# A minibinder against a Pseudomonas bromo domain-containing protein

## The starting design and how it sits

The starting design is an 88-residue minibinder with four helices. Its target is a bromo domain-containing protein from Pseudomonas, possibly just one domain of it.

Target sequence: MTWTDEDMCIAQWMLAEYRKQDYLPQAVAAREIRLMFGNAHVYQNRHGNWAVNKPILEAFKALTAEYVVWSRSFQLWRPRTAQDPAGIRVSR

Starting binder sequence: MKELLMLFIHAIAVKFGASLSDFKEIKEKAEELMKEGKDEETVAREIMDFVVEMQKEKGKLSEADKDPEVQKKIFDKHYNGVKKELGQ

The predicted pose of the binder on its target:
């Protein structure tokens, strides 16, 4: 887990955005990060979709360890539900 | 009810290329629709129709996505997908 102070600052912004409605699509977050913090923090994946750099995602995971699940199907973070196995942070 | 609609809103909005500001408009419309006492699936349908029309007006809707049969398939896929993910 090797993130900078700036990576953590951006992850804290992501948490604030998530908390506004308990959902955060990665592509939306990546676009906003690019506009607010610059191109160095995001990349386009092989499908052409904007994604957030891994150190920022690791910082975000550390900030949300207990209650936020990554949905592979919908490419977004959402609240843990009863259907999510204990200790598992990736749906599907 | 709220969990399913919230996941569906975000899934559909992303599918149709919504920005962060578009999400604000979509959420406000969804809250209005949920106050009308309609069932969950009807609300989901009306939210998607709103998103489609909003993106069409902004020039963000592909020609394929203007086709009602394509829209029906998109709705079914995403609505069933969110139900499956949430165990509903």
């Amino acid at each position: 887990m090797t993130w900078t102070d700036e990576d953590m600052c951006i992850a804290q912004w992501m948490l604030a955005e998530y908390r506004k409605q308990d959902y955060l699509p990665q592509a939306v977050a990546a676009r906003e990060i690019r506009l607010m913090f610059g191109n160095a923090h995001v990349y386009q994946n092989r499908h052409g979709n904007w994604a957030v750099n891994k150190p920022i995602l690791e910082a975000f995971k550390a900030l949300t360890a207990e209650y936020v699940v990554w949905s592979r199907s919908f490419q977004l973070w959402r609240p843990r539900t009863a259907q999510d196995p204990a200790g598992i942070r990736v749906s599907r | 009810m709220k969990e399913l609609l919230m996941l569906f809103i975000h899934a559909i909005a992303v599918k149709f290329g919504a920005s962060l500001s578009d999400f604000k408009e979509i959420k406000e419309k969804a809250e209005e629709l949920m106050k009308e006492g309609k069932d969950e699936e009807t609300v989901a349908r009306e939210i998607m129709d709103f998103v489609v029309e909003m993106q069409k007006e902004k020039g963000k809707l592909s020609e394929a996505d203007k086709d009602p049969e394509v829209q029906k398939k998109i709705f079914d896929k995403h609505y069933n997908g969110v139900k499956k993910e949430l165990g509903q």

Structures and binding effects alike come from computed models of the complex, not from measurement.

Binder helix 1 runs through the middle of the site. Its Leu7 lies against target Tyr23, Phe74, Leu76 and Arg78, its Met6 against target Tyr23, and its His10 against target Gln21, Tyr23 and Pro25. On one side, Leu20 and Phe23 of binder helix 2 cover target Val28. On the other, binder helix 4 sets Val82 against target Phe74, while its Glu85 forms a salt bridge with target Arg78 and hydrogen bonds with target Ser71 and Ser91.

## The flanking helices and target Tyr23

Step 1 takes binder Ala11 to Gly and Leu20 to Phe, and the variant's predicted engagement with the target fades. Gly11, in helix 1, keeps little of alanine's contact with target Phe74. Phe20 still meets target Val28 but gives up Glu32, and binder Leu7 comes off target Arg78. Glycine's poor helix propensity or the ring's bulk could be responsible. The starting design remains the running best.

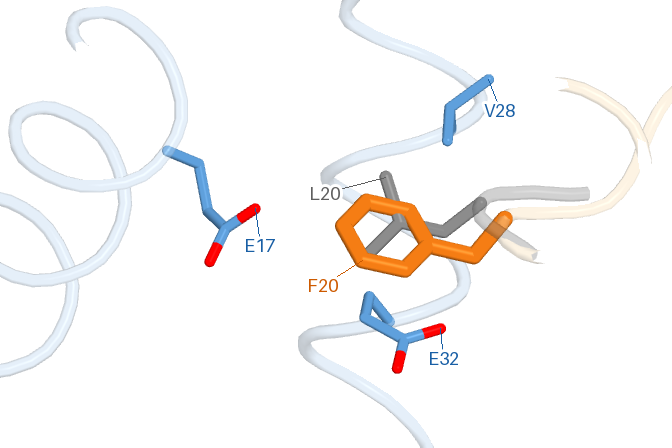
Binder Leu20 to Phe beside target Glu17, Val28 and Glu32, with the old side chain gray, the new one orange and target residues blue. In every panel, a dashed line is a polar contact in that particular model; the discussion ignores those that don't recur across predictions.

Given Glu85 to Met and Leu86 to Ile in step 2, the model expects greatly diminished binding. The variant cannot be placed reliably, so its contacts are unknown. Binder Leu86 only grazes the target in the running best, which makes Glu85 the likelier loss: neutral methionine cannot form the salt bridge with target Arg78. Neither replacement is kept.

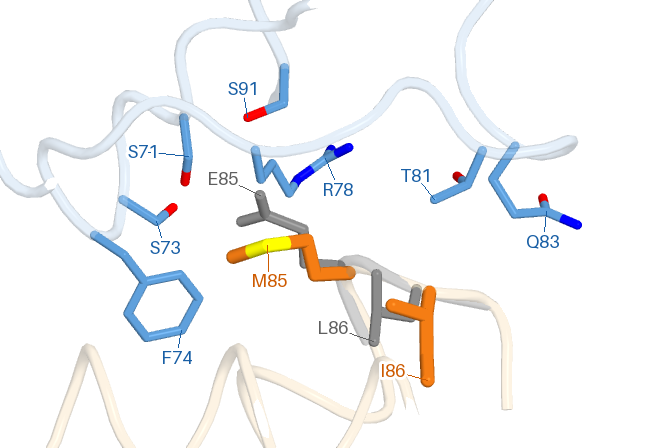
Binder Glu85 to Met and Leu86 to Ile, laid onto the earlier pose near target Ser71, Arg78, Thr81, Gln83 and Ser91.

Step 3, Met6 to Glu: predicted binding deteriorates sharply versus the running best, and the replacement is dropped. Methionine offers target Tyr23 a flexible, nonpolar surface. Glutamate yields no trustworthy pose, perhaps because its charge is costly to shield from water against that ring.

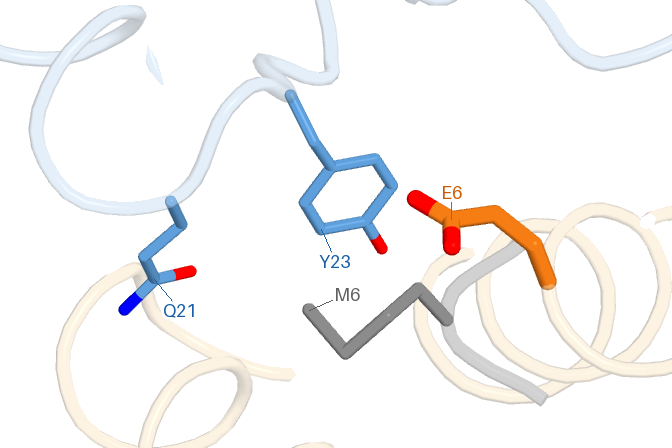
Binder Met6 to Glu beside target Gln21 and Tyr23.

## The rim at target Lys20, Gln21 and Ser73

After Lys24 to Tyr, His78 to Tyr and Gly81 to Lys in step 4, the modelled interface is plausibly more stable. In binder helix 2, Lys24 has no lasting partner, whereas Tyr24 hydrogen bonds with target Glu17 and Lys20. In helix 4, Gly81 hardly reaches the target, whereas Lys81 lies along target Ser73 and Phe74 and bonds to the Ser73 backbone. Binder position 78 only brushes Phe74 with either side chain. The gain may come from widening both edges of the interface, though no replacement is tested alone. All three carry forward.

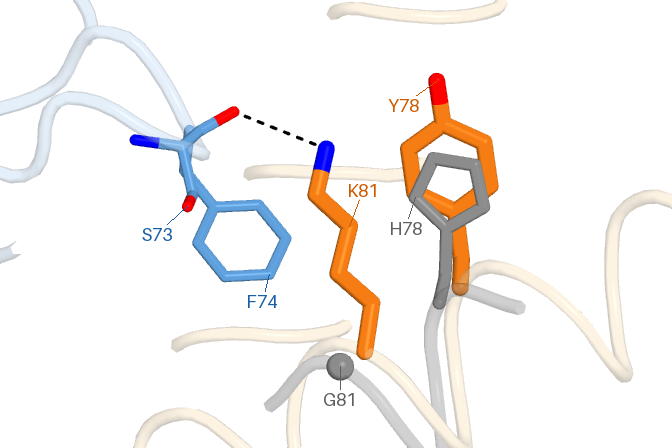
Binder Gly81 to Lys and His78 to Tyr beside target Ser73 and Phe74.

Step 5 builds Lys27 to Arg and Asn80 to Lys into the running best, and the variant is the stronger predicted binder. Arg27, in helix 2, stays against target Gln21 but lacks lysine's hydrogen bond to the backbone of target Lys20. Position 80, in helix 4, has no steady partner before or after. Binder Met6 gains contact with target Gln21, and binder Tyr24 with target Glu17, while binder His10 leaves Gln21 and binder Lys81 loses its backbone bond. This mixed exchange does not clearly explain the gain. Both replacements carry forward.

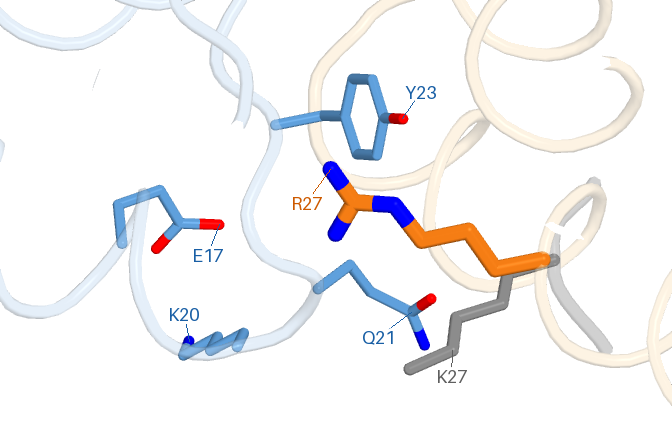
Binder Lys27 to Arg beside target Glu17, Lys20, Gln21 and Tyr23.

## The surfaces around target Val28 and Phe74

Step 6 combines Ala18 to Tyr, Phe23 to Met and Leu86 to Tyr, and predicted engagement fades markedly. In the binder loop after helix 1, Tyr18 loses the backbone hydrogen bond that alanine makes with target Arg31. Binder Met23 keeps target Pro25 and Val28 and adds Gln21, and binder Tyr86 finds hydrogen bonds with target Tyr23 and Gln83. Binder Tyr24, however, loses its bond to target Lys20. The new contacts apparently do not offset the disturbance around the loop and helix 2, and the variant is set aside.

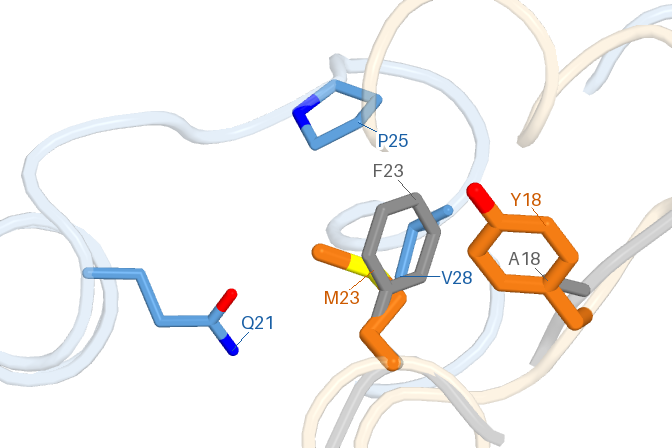
Binder Phe23 to Met and Ala18 to Tyr with target Gln21, Pro25 and Val28.

With Leu7 to Ala, Arg27 to Val and Glu31 to Lys in step 7, the model expects much poorer binding. No dependable pose emerges. Binder Arg27 and Glu31 sit at the rim by target Gln21, while binder Leu7 fills the space among target Tyr23, Phe74, Leu76 and Arg78. Alanine probably leaves a gap there, though the other replacements may contribute. The running best stands.

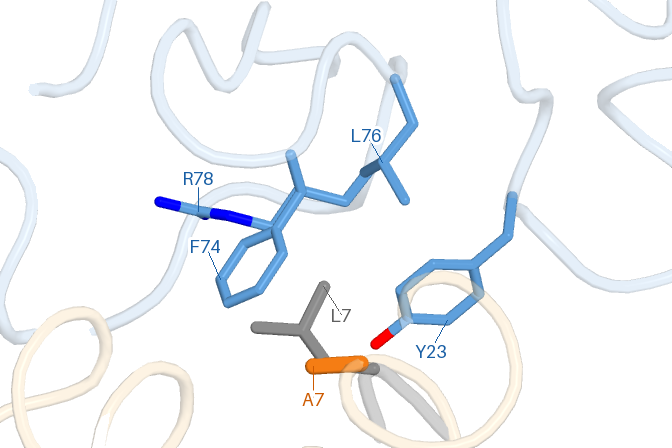
Binder Leu7 to Ala, laid onto the earlier pose among target Tyr23, Phe74, Leu76 and Arg78.

Step 8, Glu3 to Ser, Ala18 to Lys and Leu20 to Val: computed binding falls far below the running best. Binder Leu20 spans target Trp13, Glu17, Val28 and Glu32, but the shorter valine rests on target Arg31 instead. Binder Lys18 loses the loop's backbone bond to Arg31, and position 3, early in helix 1, is marginal either way. Binder Val14 and Phe23 also leave target Pro25, suggesting that this whole side sits less snugly. Nothing is kept.

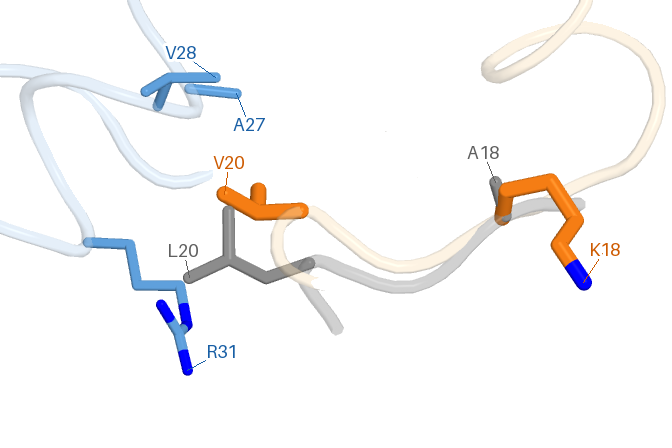
Binder Leu20 to Val and Ala18 to Lys near target Ala27, Val28 and Arg31, with the old binder laid onto the new pose.

After Leu20 to Gly alone in step 9, the modelled interface is plausibly far less stable. Glycine leaves target Trp13 and Glu17 and scarcely meets Val28 and Glu32, and binder Tyr24 loses its hold on Glu17 too. Taken with the phenylalanine and valine variants, this suggests that the patch suits leucine's particular reach and shape. Leu20 stays.

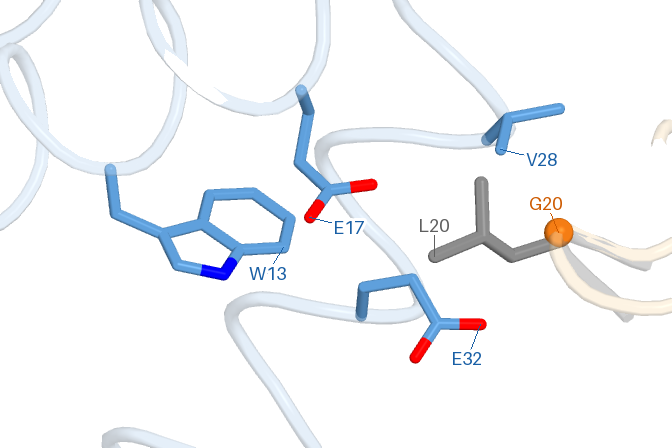
Binder Leu20 to Gly beside target Trp13, Glu17, Val28 and Glu32.

Step 10 makes Lys56 to Leu and Val82 to Ala from the running best, giving the weaker predicted binder. Position 56, in binder helix 3, makes no sustained target contact in either form. Ala82 retains little of valine's packing against target Phe74, a plausible cause, although an indirect effect from helix 3 is not excluded. Both are dropped.

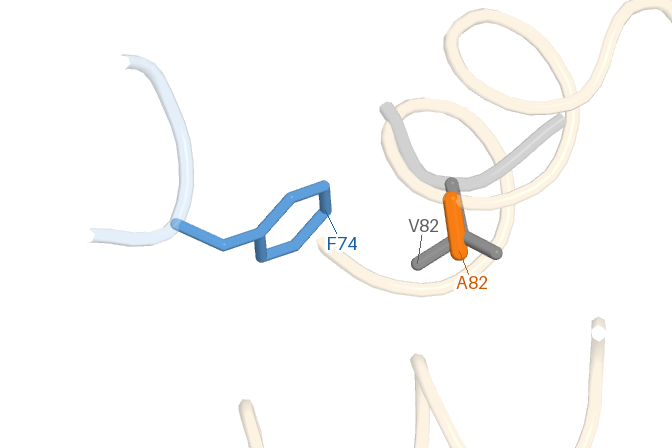
Binder Val82 to Ala beside target Phe74.

Step 11 takes binder Phe23 to Leu, and predicted engagement intensifies. Leucine keeps target Pro25 and releases Val28. A turn along helix 2, binder Arg27 gains a hydrogen bond to the backbone of target Tyr23, while binder Tyr24 loses its packing against target Glu17. The smaller side chain may let the helix settle more comfortably, even though it touches less of the target itself. This variant becomes the running best.

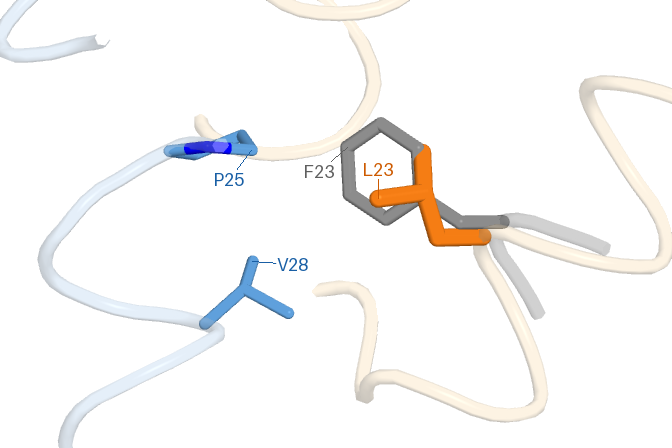
Binder Phe23 to Leu beside target Pro25 and Val28.

## Helix 1 and its neighbours across target Tyr23 and Arg78

Given Leu7 to Tyr in step 12, the model expects greatly diminished binding. Tyrosine still meets target Tyr23 and Phe74 and adds a hydrogen bond to target Arg78, but it loses target Leu76. Binder Tyr24 and Arg27 also lose their bonds to target Lys20 and Tyr23, respectively. The ring may be too large to sit here without disturbing helix 2. Leu7 stays.

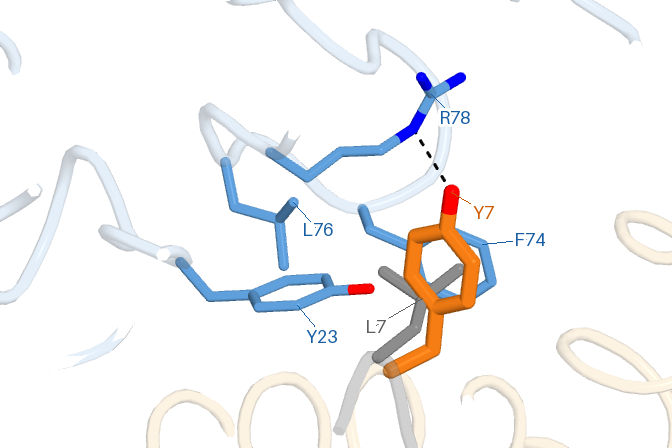
Binder Leu7 to Tyr among target Tyr23, Phe74, Leu76 and Arg78.

Step 13, Met6 to Glu, Lys81 to Tyr and Glu85 to Ala: predicted binding deteriorates steeply versus the running best. The variant has no reliable placement and is discarded. Glu6 is already damaging alone, and Ala85 cannot pair with target Arg78 or bond to Ser71 through its side chain. Any effect of Tyr81, where lysine lies against target Phe74, cannot be separated from these.

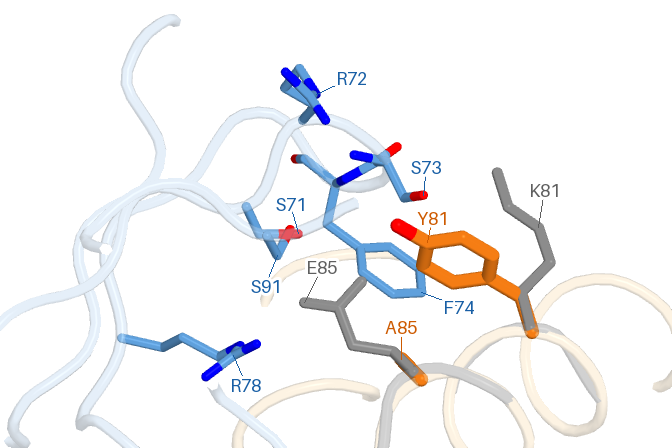
Binder Glu85 to Ala and Lys81 to Tyr, laid onto the earlier pose near target Ser71, Ser73, Phe74 and Arg78.

After Leu7 to Glu, His10 to Gln and Gly87 to Ala in step 14, the computed interface is plausibly much less stable. The binder shifts, and its Glu7 holds target Phe74 but loses Tyr23 and Leu76. Binder Gln10 keeps target Pro25 and trades Tyr23 for a bond to the Phe74 backbone. Ala87, in the binder's tail, loses a faint contact with target Gln83. A charge in the nonpolar centre may help drive the shift. None of these carries forward.

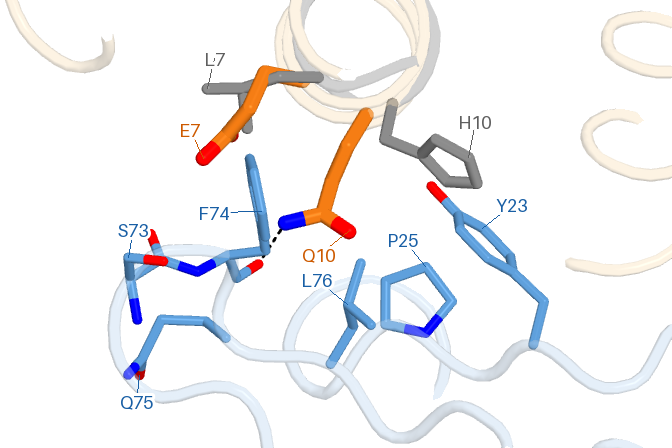
Binder His10 to Gln and Leu7 to Glu near target Tyr23, Pro25, Phe74 and Leu76, with the old binder laid onto the new pose.

Step 15 puts His10 to Glu alone into the running best, and the result is by far the weaker predicted binder. Glutamate keeps target Pro25 but loses Tyr23. The pose moves, and binder Leu7 comes away from target Tyr23 and Leu76. Neither glutamine nor glutamate preserves the Tyr23 contact, which suggests that histidine's flat ring helps hold helix 1 in register. His10 stays.

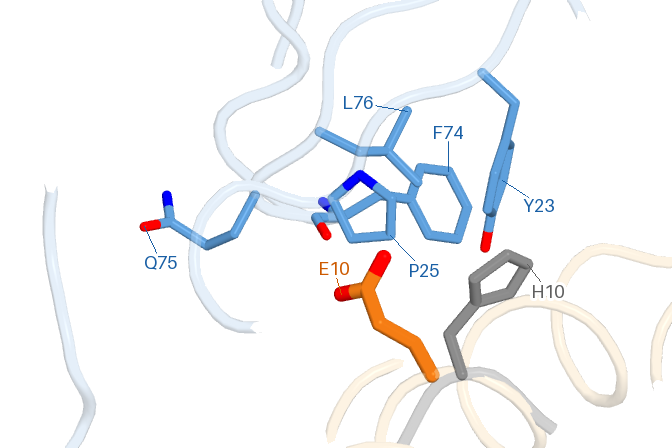
Binder His10 to Glu near target Tyr23, Pro25, Phe74 and Leu76, with the old binder laid onto the new pose.

Step 16 takes Arg27 to Ile, and predicted engagement remains about steady. Isoleucine still lies against target Gln21 but cannot make the side-chain bond to the backbone of target Tyr23. Binder Leu23 leaves target Pro25, while binder Lys81 and Glu85 gain bonds to target Ser73 and Ser91. Arginine's bond appears dispensable, or compensated elsewhere. The running best keeps Arg27.

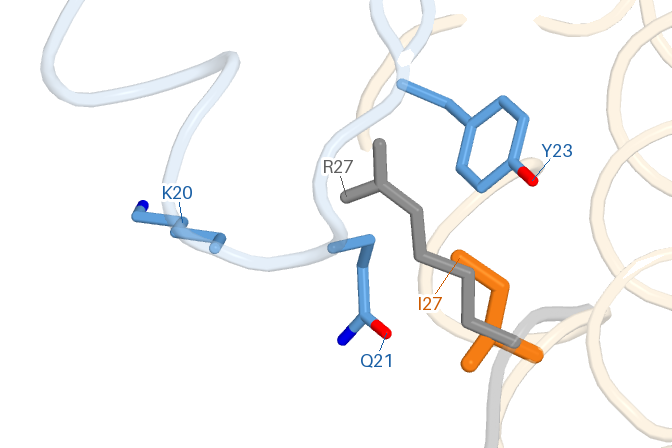
Binder Arg27 to Ile beside target Lys20, Gln21 and Tyr23.

With Leu7 to Asn, Glu31 to Asp and Glu85 to Ser in step 17, the model expects diminished binding. In a shifted pose, binder Asn7 exchanges leucine's packing for a bond to the backbone of target Ser73. The shorter Asp31 loses the bond that binder Glu31 now makes with target Gln21, and Ser85 keeps none of glutamate's partners. These losses fit a decline, but do not explain why it is milder than in other steps that replace Leu7. The variant is dropped.

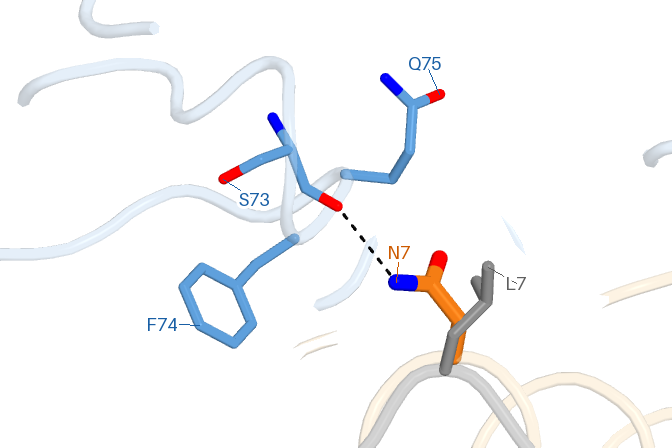
Binder Leu7 to Asn near target Ser73, Phe74 and Gln75, with the old binder laid onto the new pose.

Step 18, Leu7 to Met, Leu20 to His and Glu85 to Tyr: predicted binding drops far below the running best, which is retained. No credible pose is found. The replacements alter the central packing, put a more polar ring by target Trp13 and Val28, and remove the charge facing target Arg78. Their individual shares are unknown.

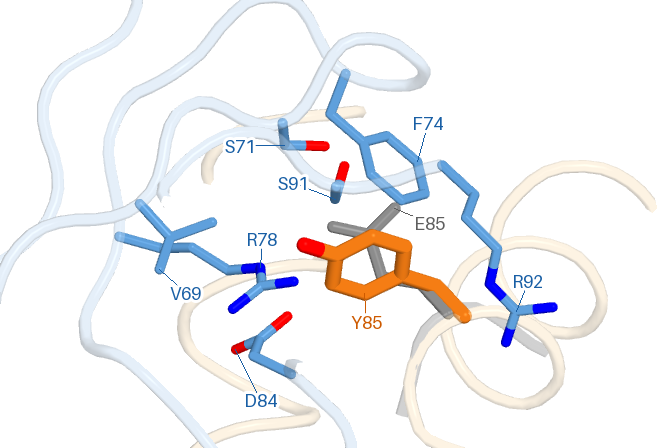
Binder Glu85 to Tyr, laid onto the earlier pose near target Ser71, Phe74, Arg78 and Ser91.

## The whole interface

The best design overall comes from step 11 and carries Phe23 to Leu, Lys24 to Tyr, Lys27 to Arg, His78 to Tyr, Asn80 to Lys and Gly81 to Lys. Its predicted binding is far better than the starting design's, and its interface is modelled with confidence.

Final binder sequence: MKELLMLFIHAIAVKFGASLSDLYEIREKAEELMKEGKDEETVAREIMDFVVEMQKEKGKLSEADKDPEVQKKIFDKYYKKVKKELGQ

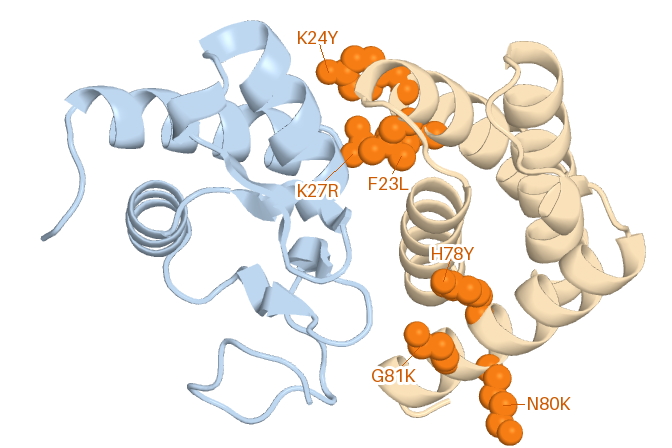
The whole final complex, with the target pale blue, the binder pale orange and side chains that differ from the start as orange spheres.

The predictions favor a closely fitted, largely nonpolar centre over target Tyr23, Pro25, Phe74 and Leu76. On the binder, that means flexible Met6, medium-sized Leu7 and the ring of His10, with Leu20 covering the neighbouring patch at target Trp13 and Val28. A single replacement at each of these positions causes a large predicted loss. Combined replacements give less direct support for keeping binder Ala11 and Val82 against target Phe74, a small Ala18 by target Arg31, and an acidic Glu85 opposite target Arg78.

Around that centre, the predictions favor leucine over phenylalanine at binder position 23. They also favor the combination containing binder Tyr24 and Lys81, whose side chains reach target Glu17 and Lys20 on one edge and Phe74 on the other. Binder position 27 accepts arginine or isoleucine against target Gln21. The changes to avoid are acidic side chains at binder positions 6, 7 and 10, a bulky ring at position 7, a shortened side chain at position 20, and probably any loss of the charge at position 85. In these models, a new hydrogen bond does not make up for disturbed packing at the centre.